The starting design was a 69-residue helical minibinder that lay with its first and third helices against the target, an AlpA family transcriptional regulator. The structures and binding effects described here, however plausible, were computed and never measured.

Target: MPKPSLPASAPHPTPASDDPLLTAREGAAEVRLSLPAFWRGVRDGRFPAPVYPAARAPRWVRSELRAAVMRTRMLPTEAVAARRAKKQHRVTHEMSA

Starting binder: DIADVIVAVIDLLRKYGRRAYRVAKRLFKKYGLPPEELYDLVDDVLDDVDGDDDDDDDFEEELLRRLKN

Modelled complex:
């Protein structure tokens, strides 16, 4: 006669911080961007798409936003080189600028 | 795509200020977007939340025509 009063894995006393759902404003603040820049990141796929706890309530998981930022890590010299390569290619293509 | 619409609204608010507000509301309604997101965008992009200008209807219709794909 099983007594399923408690699932075996339910009691996990983790003192870690909560992983709350954030509004767009809160998500932008979390990643230190303006609200417009945050939405551009969502549009471009740099940040995850929102979840919808209610039909018209887009929310972002805090840990997922932080993970998205960490994926952009690069050395400053690598970032400068990539921008210079793209800029030179574009200038040659566009002629004057 | 919801992010594309919101970015377009941001651009409208930056270019036209308060006059774009009614266009932004229409776009949010058309795509089923929550009005509270619009309020947050207006607060971030503009200092003034609402206007009651009735004379902007012709401007809004012309802007919607320009943005119609």
């Amino acid at each position: 006669m099983p007594k399923p009063s408690l699932p075996a894995s339910a009691p996990h006393p983790t003192p870690a911080s909560d992983d709350p759902l954030l509004t767009a404003r809160e998500g932008a603040a979390e990643v230190r961007l303006s609200l417009p820049a945050f939405w551009r990141g969502v549009r471009d796929g740099r940040f995850p798409a929102p979840v919808y706890p209610a039909a018209r309530a887009p929310r972002w998981v805090r840990s997922e936003l932080r993970a998205a930022v960490m994926r952009t890590r690069m050395l400053p010299t690598e970032a400068v080189a990539a921008r210079r390569a793209k800029k030179q290619h574009r200038v040659t293509h566009e002629m004057s600028a | 795509d919801i992010a594309d619409v919101i970015v377009a609204v941001i651009d409208l608010l930056r270019k036209y200020g308060r006059r774009a507000y009614r266009v932004a509301k229409r776009l949010f309604k058309k795509y089923g977007l929550p009005p509270e997101e619009l309020y947050d965008l207006v607060d971030d992009v503009l200092d003034d939340v609402d206007g009651d200008d009735d004379d902007d209807d012709d401007f809004e219709e012309e802007l919607l025509r320009r943005l119609k794909n």

On the binder's first helix, Ala3, Ile6 and Val7 gathered around the target's Trp39, and Ile10 rested on its Pro36. Binder Asp4 lay against target Arg43, while Asp11 formed a salt bridge with target Arg40, close to the binder's own Arg14. From the third helix, Asp40 paired with the target's Arg25 and Leu41 met its Leu35. A script chose the changes to the binder, each time working from the running best.

The first mutant carried I10K and V45A, and the modelled interface deteriorated. Ile10 had covered the target's Pro36, which Val45 grazed from the third helix, and the mutant could not be placed reliably. Putting a charge by the proline ring while trimming a neighbouring side chain may have spoiled a nonpolar patch.

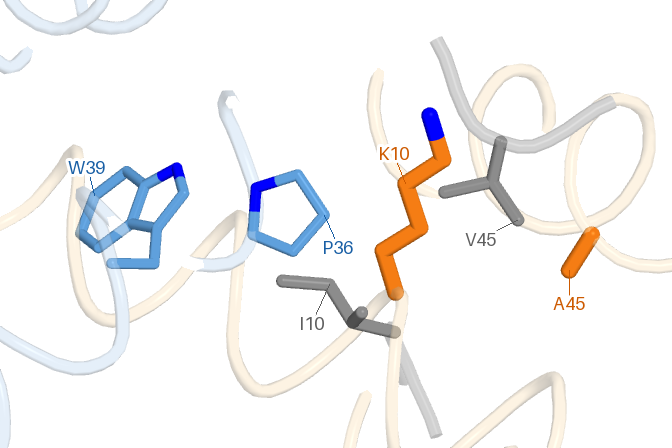
I10K and V45A overlaid on the earlier pose near target Pro36 and Trp39, with old side chains gray, new ones orange and target residues blue. Throughout, dashed lines are the polar contacts of just the one model drawn; a bond that most other predictions lack is treated as absent in the text.

With D11T, G32D and L41V, the modelled interface also deteriorated, and the binding position became uncertain. Threonine could not replace Asp11's charge opposite target Arg40, and valine offered less reach than Leu41 toward target Leu35. Loop residue Gly32, which had brushed target Arg56, gave up its flexibility. Any of these could have mattered.

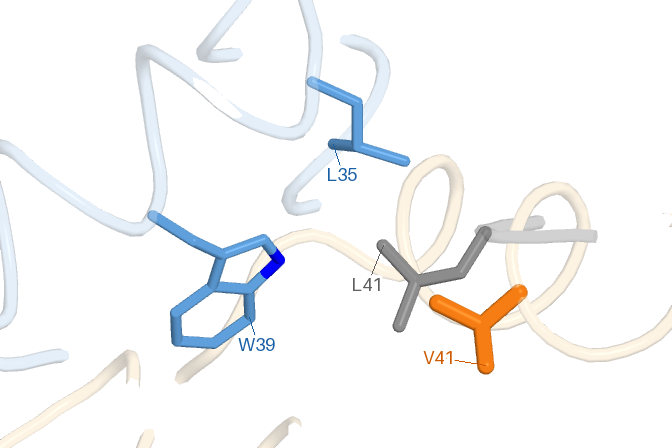
L41V overlaid on the earlier pose beside target Leu35 and Trp39.

I6V and V7T made the modelled interface deteriorate, leaving no dependable placement. Both original residues had touched the target's Trp39, and Val7 also met Arg40 and Arg43. A shorter side chain and a new hydroxyl probably suited the broad tryptophan ring less well.

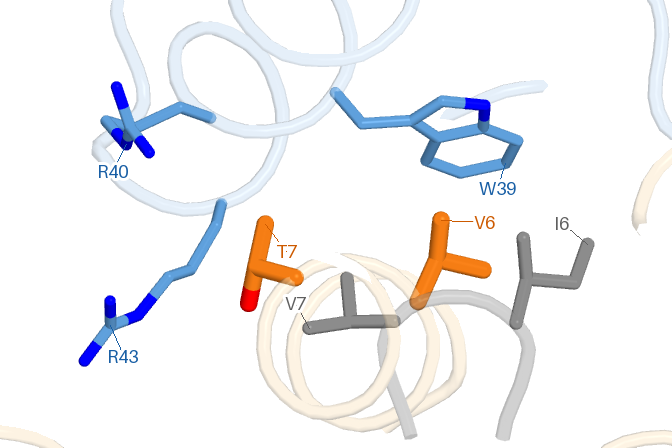
V7T and I6V with target Trp39, Arg40 and Arg43.

The next mutant combined A8M, L41I and D44E, and the modelled interface improved greatly. On the third helix, Asp44 had only skimmed the target's Leu35 and Pro36, whereas the longer Glu44 settled against both and against Ser34. Ile41 kept the contact with target Leu35, and position 8 had no steady partner before or after. Glutamate's extra reach was a plausible explanation, though it was not tested alone. This mutant became the running best.

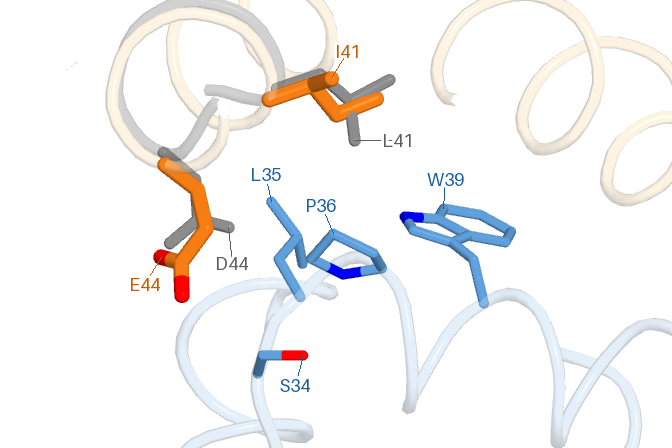
D44E and L41I with target Ser34, Leu35, Pro36 and Trp39.

After D40E and D56E, the modelled interface deteriorated. Glu40 lay against the target's Arg25 and formed a salt bridge just as Asp40 had, while position 56, on the fourth helix, made no lasting contact in either form. The contacts did not explain the loss.

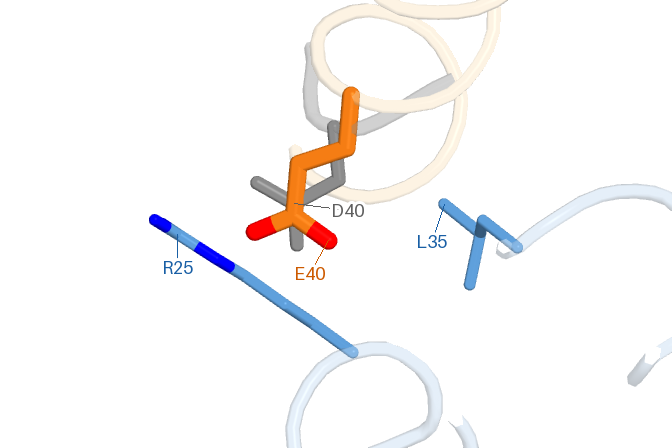
D40E with target Arg25 and Leu35.

Pairing I2N with E36D likewise caused the modelled interface to deteriorate. Ile2, early in the first helix, had rested on the target's Pro58, but Asn2 merely grazed its Tyr52. On the third helix, Asp36 lost the faint contact Glu36 had made with target Arg59. Both changes thinned contact at the rim, which may have been the cost.

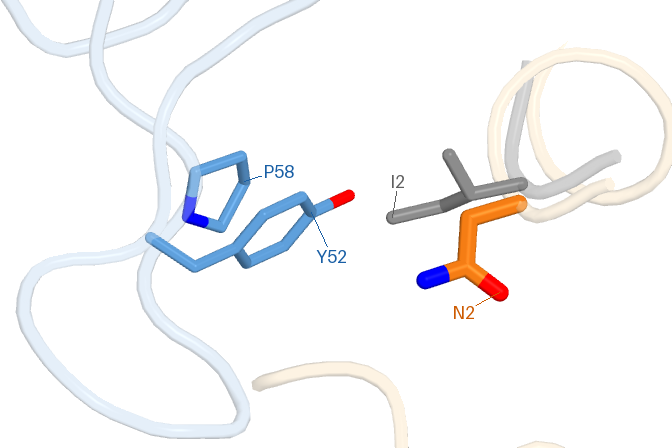
I2N with target Tyr52 and Pro58.

V7R and E37Q brought a sharp deterioration of the modelled interface, with no trustworthy pose. Val7 had nestled among the target's Trp39, Arg40 and Arg43, where an arginine would probably be both crowded and repelled. Gln37 also removed a third-helix charge that had lightly touched target Thr23, Ala24 and Trp39.

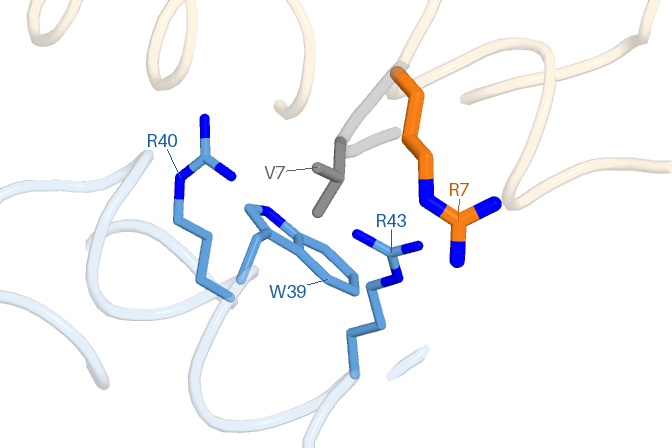
V7R overlaid on the earlier pose among target Trp39, Arg40 and Arg43.

A mutant with D4P, R14K and E44L followed, and its modelled interface deteriorated badly. No reliable placement emerged. Proline removed the acid that paired with target Arg43 and could have disturbed the first helix. Lys14 kept a positive charge where Arg14 had neighboured target Arg40, and Leu44 replaced the glutamate lying along target Ser34, Leu35 and Pro36. Their effects could not be separated.

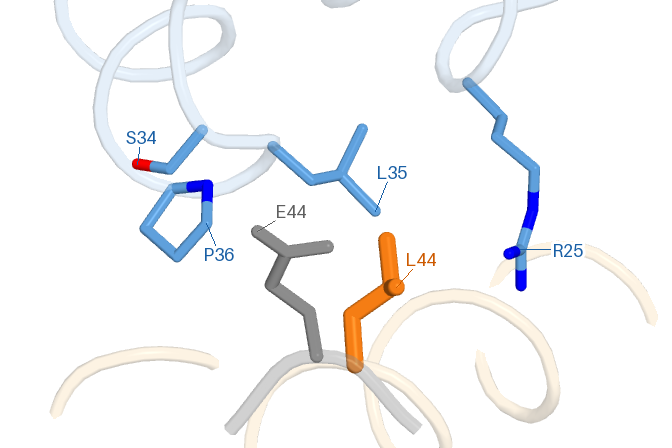
E44L with target Arg25, Ser34, Leu35 and Pro36.

When I6F was combined with D40E, the modelled interface deteriorated severely and the pose was left in doubt. Ile6 had fitted against the target's Trp39, where a rigid phenyl ring may have been too bulky. Asp40, the partner of target Arg25, was replaced too, so the ring's share was unknown.

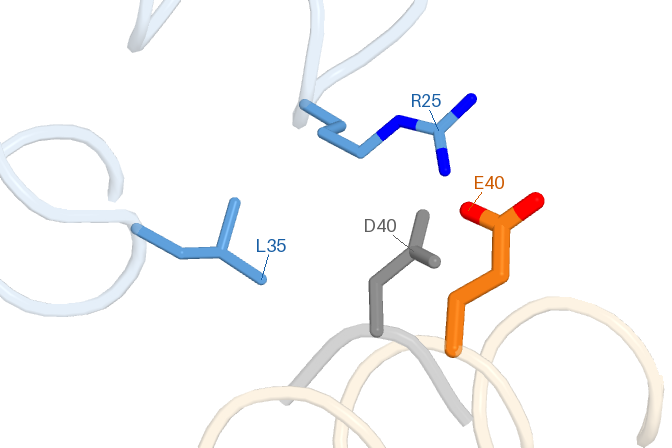
D40E beside target Arg25 and Leu35.

For P34F with E37I, the deterioration of the modelled interface was again large, and the binder found no convincing position. Pro34 had rested on the target's Pro58 and may have helped shape the loop before the third helix. Ile37 removed a polar group from beside target Thr23, Ala24 and Trp39.

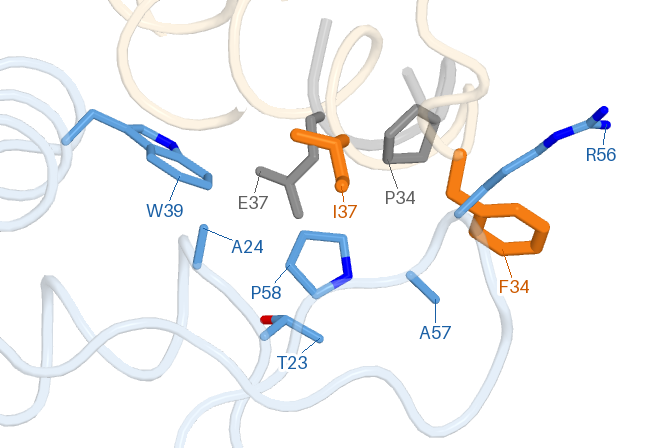
E37I and P34F with target Thr23, Ala24, Trp39, Arg56 and Pro58.

A3V alone made the modelled interface deteriorate steeply. Val3 touched the same target residues as Ala3, namely Trp39, Val42 and Arg43, so no lost partner accounted for the drop. The likely reading was that this niche held a methyl group snugly and had little room for a branched side chain.

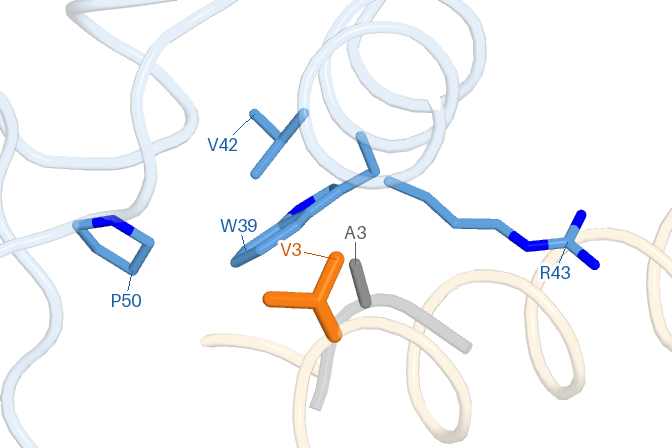
A3V with target Trp39, Val42, Arg43 and Pro50.

With the single change R14E, the modelled interface improved. Arg14 on the first helix had touched the target's Pro36 but held a positive charge near its Arg40. Glu14 gave up the proline contact and formed a salt bridge with Arg40, apparently turning repulsion into attraction. This mutant became the running best.

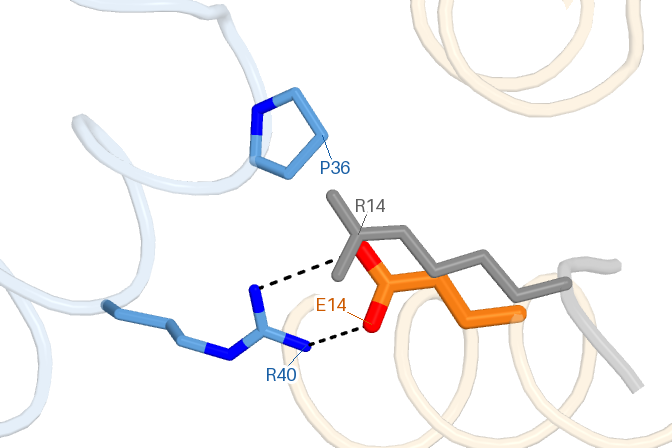
R14E with target Pro36 and Arg40.

I2M, D40E and G51A together left the modelled interface essentially unchanged. Met2 kept Ile2's contact with target Tyr52 and traded Trp39 for Pro58. Glu40 added a salt bridge to target Arg25, which Asp40 only leaned against in the running best, and loop position 51 stayed out of steady contact. With no net gain, the changes were not kept.

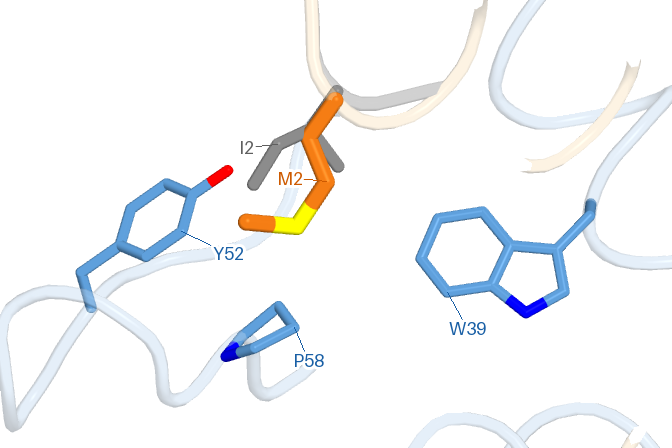
I2M with target Trp39, Tyr52 and Pro58.

Next came D1S and L27V, and the modelled interface improved. Neither the binder's first residue nor position 27 on its second helix had a steady target partner before or after. The contacts gave no explanation, although an effect on the binder's own fold was possible. Both changes entered the running best.

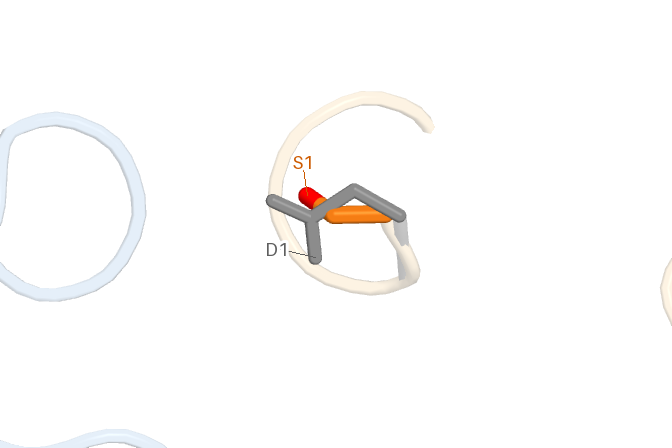
D1S, with no target residue near enough to be drawn.

The combination of R19K, D40E and D50E saw the modelled interface deteriorate. Glu40 again added a salt bridge to target Arg25, while position 19 on the second helix and loop position 50 remained without steady partners. An added ion pair evidently did not guarantee a gain, and the cause of the loss was unclear.

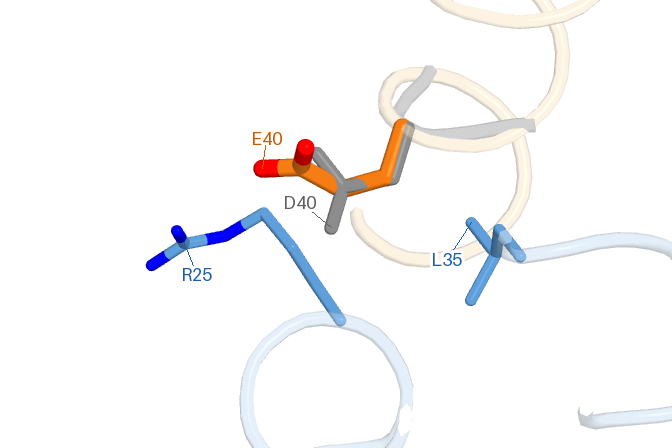
D40E near target Arg25 and Leu35.

In a mutant bearing A3V, D40E and D54G, the modelled interface deteriorated heavily. Val3 retained the contacts with target Trp39, Val42 and Arg43, Glu40 bridged to Arg25, and binder Pro34 newly met target Arg56. Loop position 54 had no lasting contact either way. Since A3V had been very costly alone, it was the leading suspect.

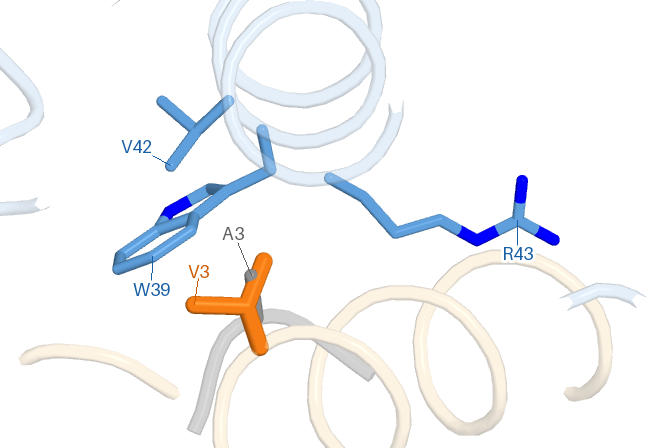
A3V with target Trp39, Val42 and Arg43.

On its own, E14Y made the modelled interface deteriorate. Tyr14 lay against the target's Pro36, as arginine once had, but lost the salt bridge to Arg40. Both comparisons suggested that a complementary charge here was worth more than covering the proline.

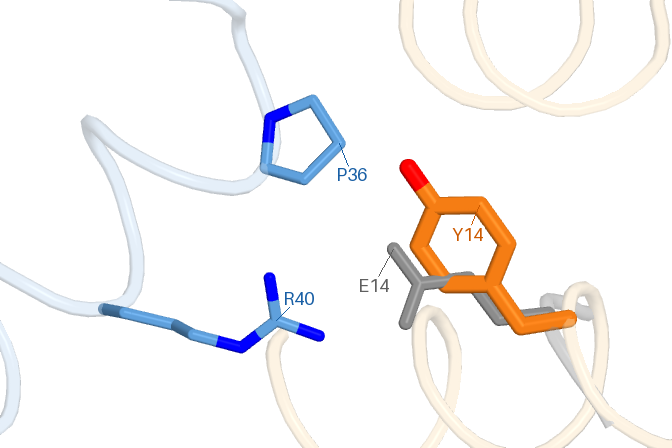
E14Y with target Pro36 and Arg40.

The best design overall carried D1S, A8M, R14E, L27V, L41I and D44E. Its modelled interface was greatly improved over the start and was predicted with confidence. It also showed hydrogen bonds from binder Glu37 to target Trp39 and from the backbone of binder Gly32 to target Arg56.

Final binder: SIADVIVMVIDLLEKYGRRAYRVAKRVFKKYGLPPEELYDIVDEVLDDVDGDDDDDDDFEEELLRRLKN

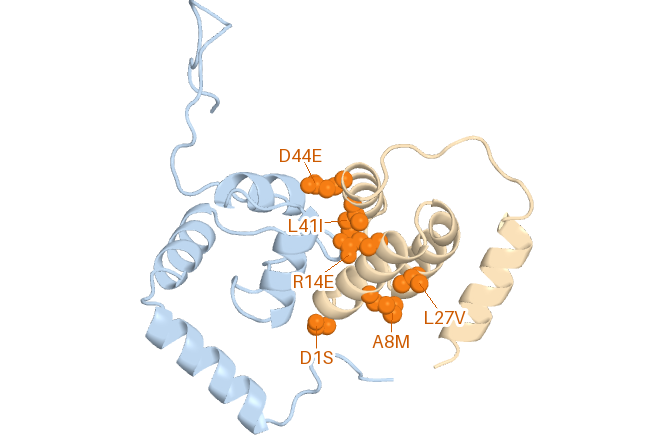
The final complex, with the target pale blue, the binder pale orange and side chains that differ from the start as orange spheres.

The predictions favored a close nonpolar fit around the target's Trp39 and Pro36, with a small alanine at binder position 3 and aliphatic Ile6, Val7 and Ile10. They favored acids facing the target's arginines: Asp4 for Arg43, Asp11 and Glu14 for Arg40, and Asp40 for Arg25, where no mutant carrying glutamate came out ahead. On the third helix, the preferred design placed Glu37 by target Trp39, Ile41 against Leu35, and the long Glu44 along Ser34, Leu35 and Pro36.

The clearest things to avoid were a branched side chain at binder position 3 and giving up the acid at 14. Polar or charged residues at 7 and 10, a resized side chain at 6, and replacement of loop residues Gly32 or Pro34 also accompanied poorer predictions, though only in mutants that carried other changes.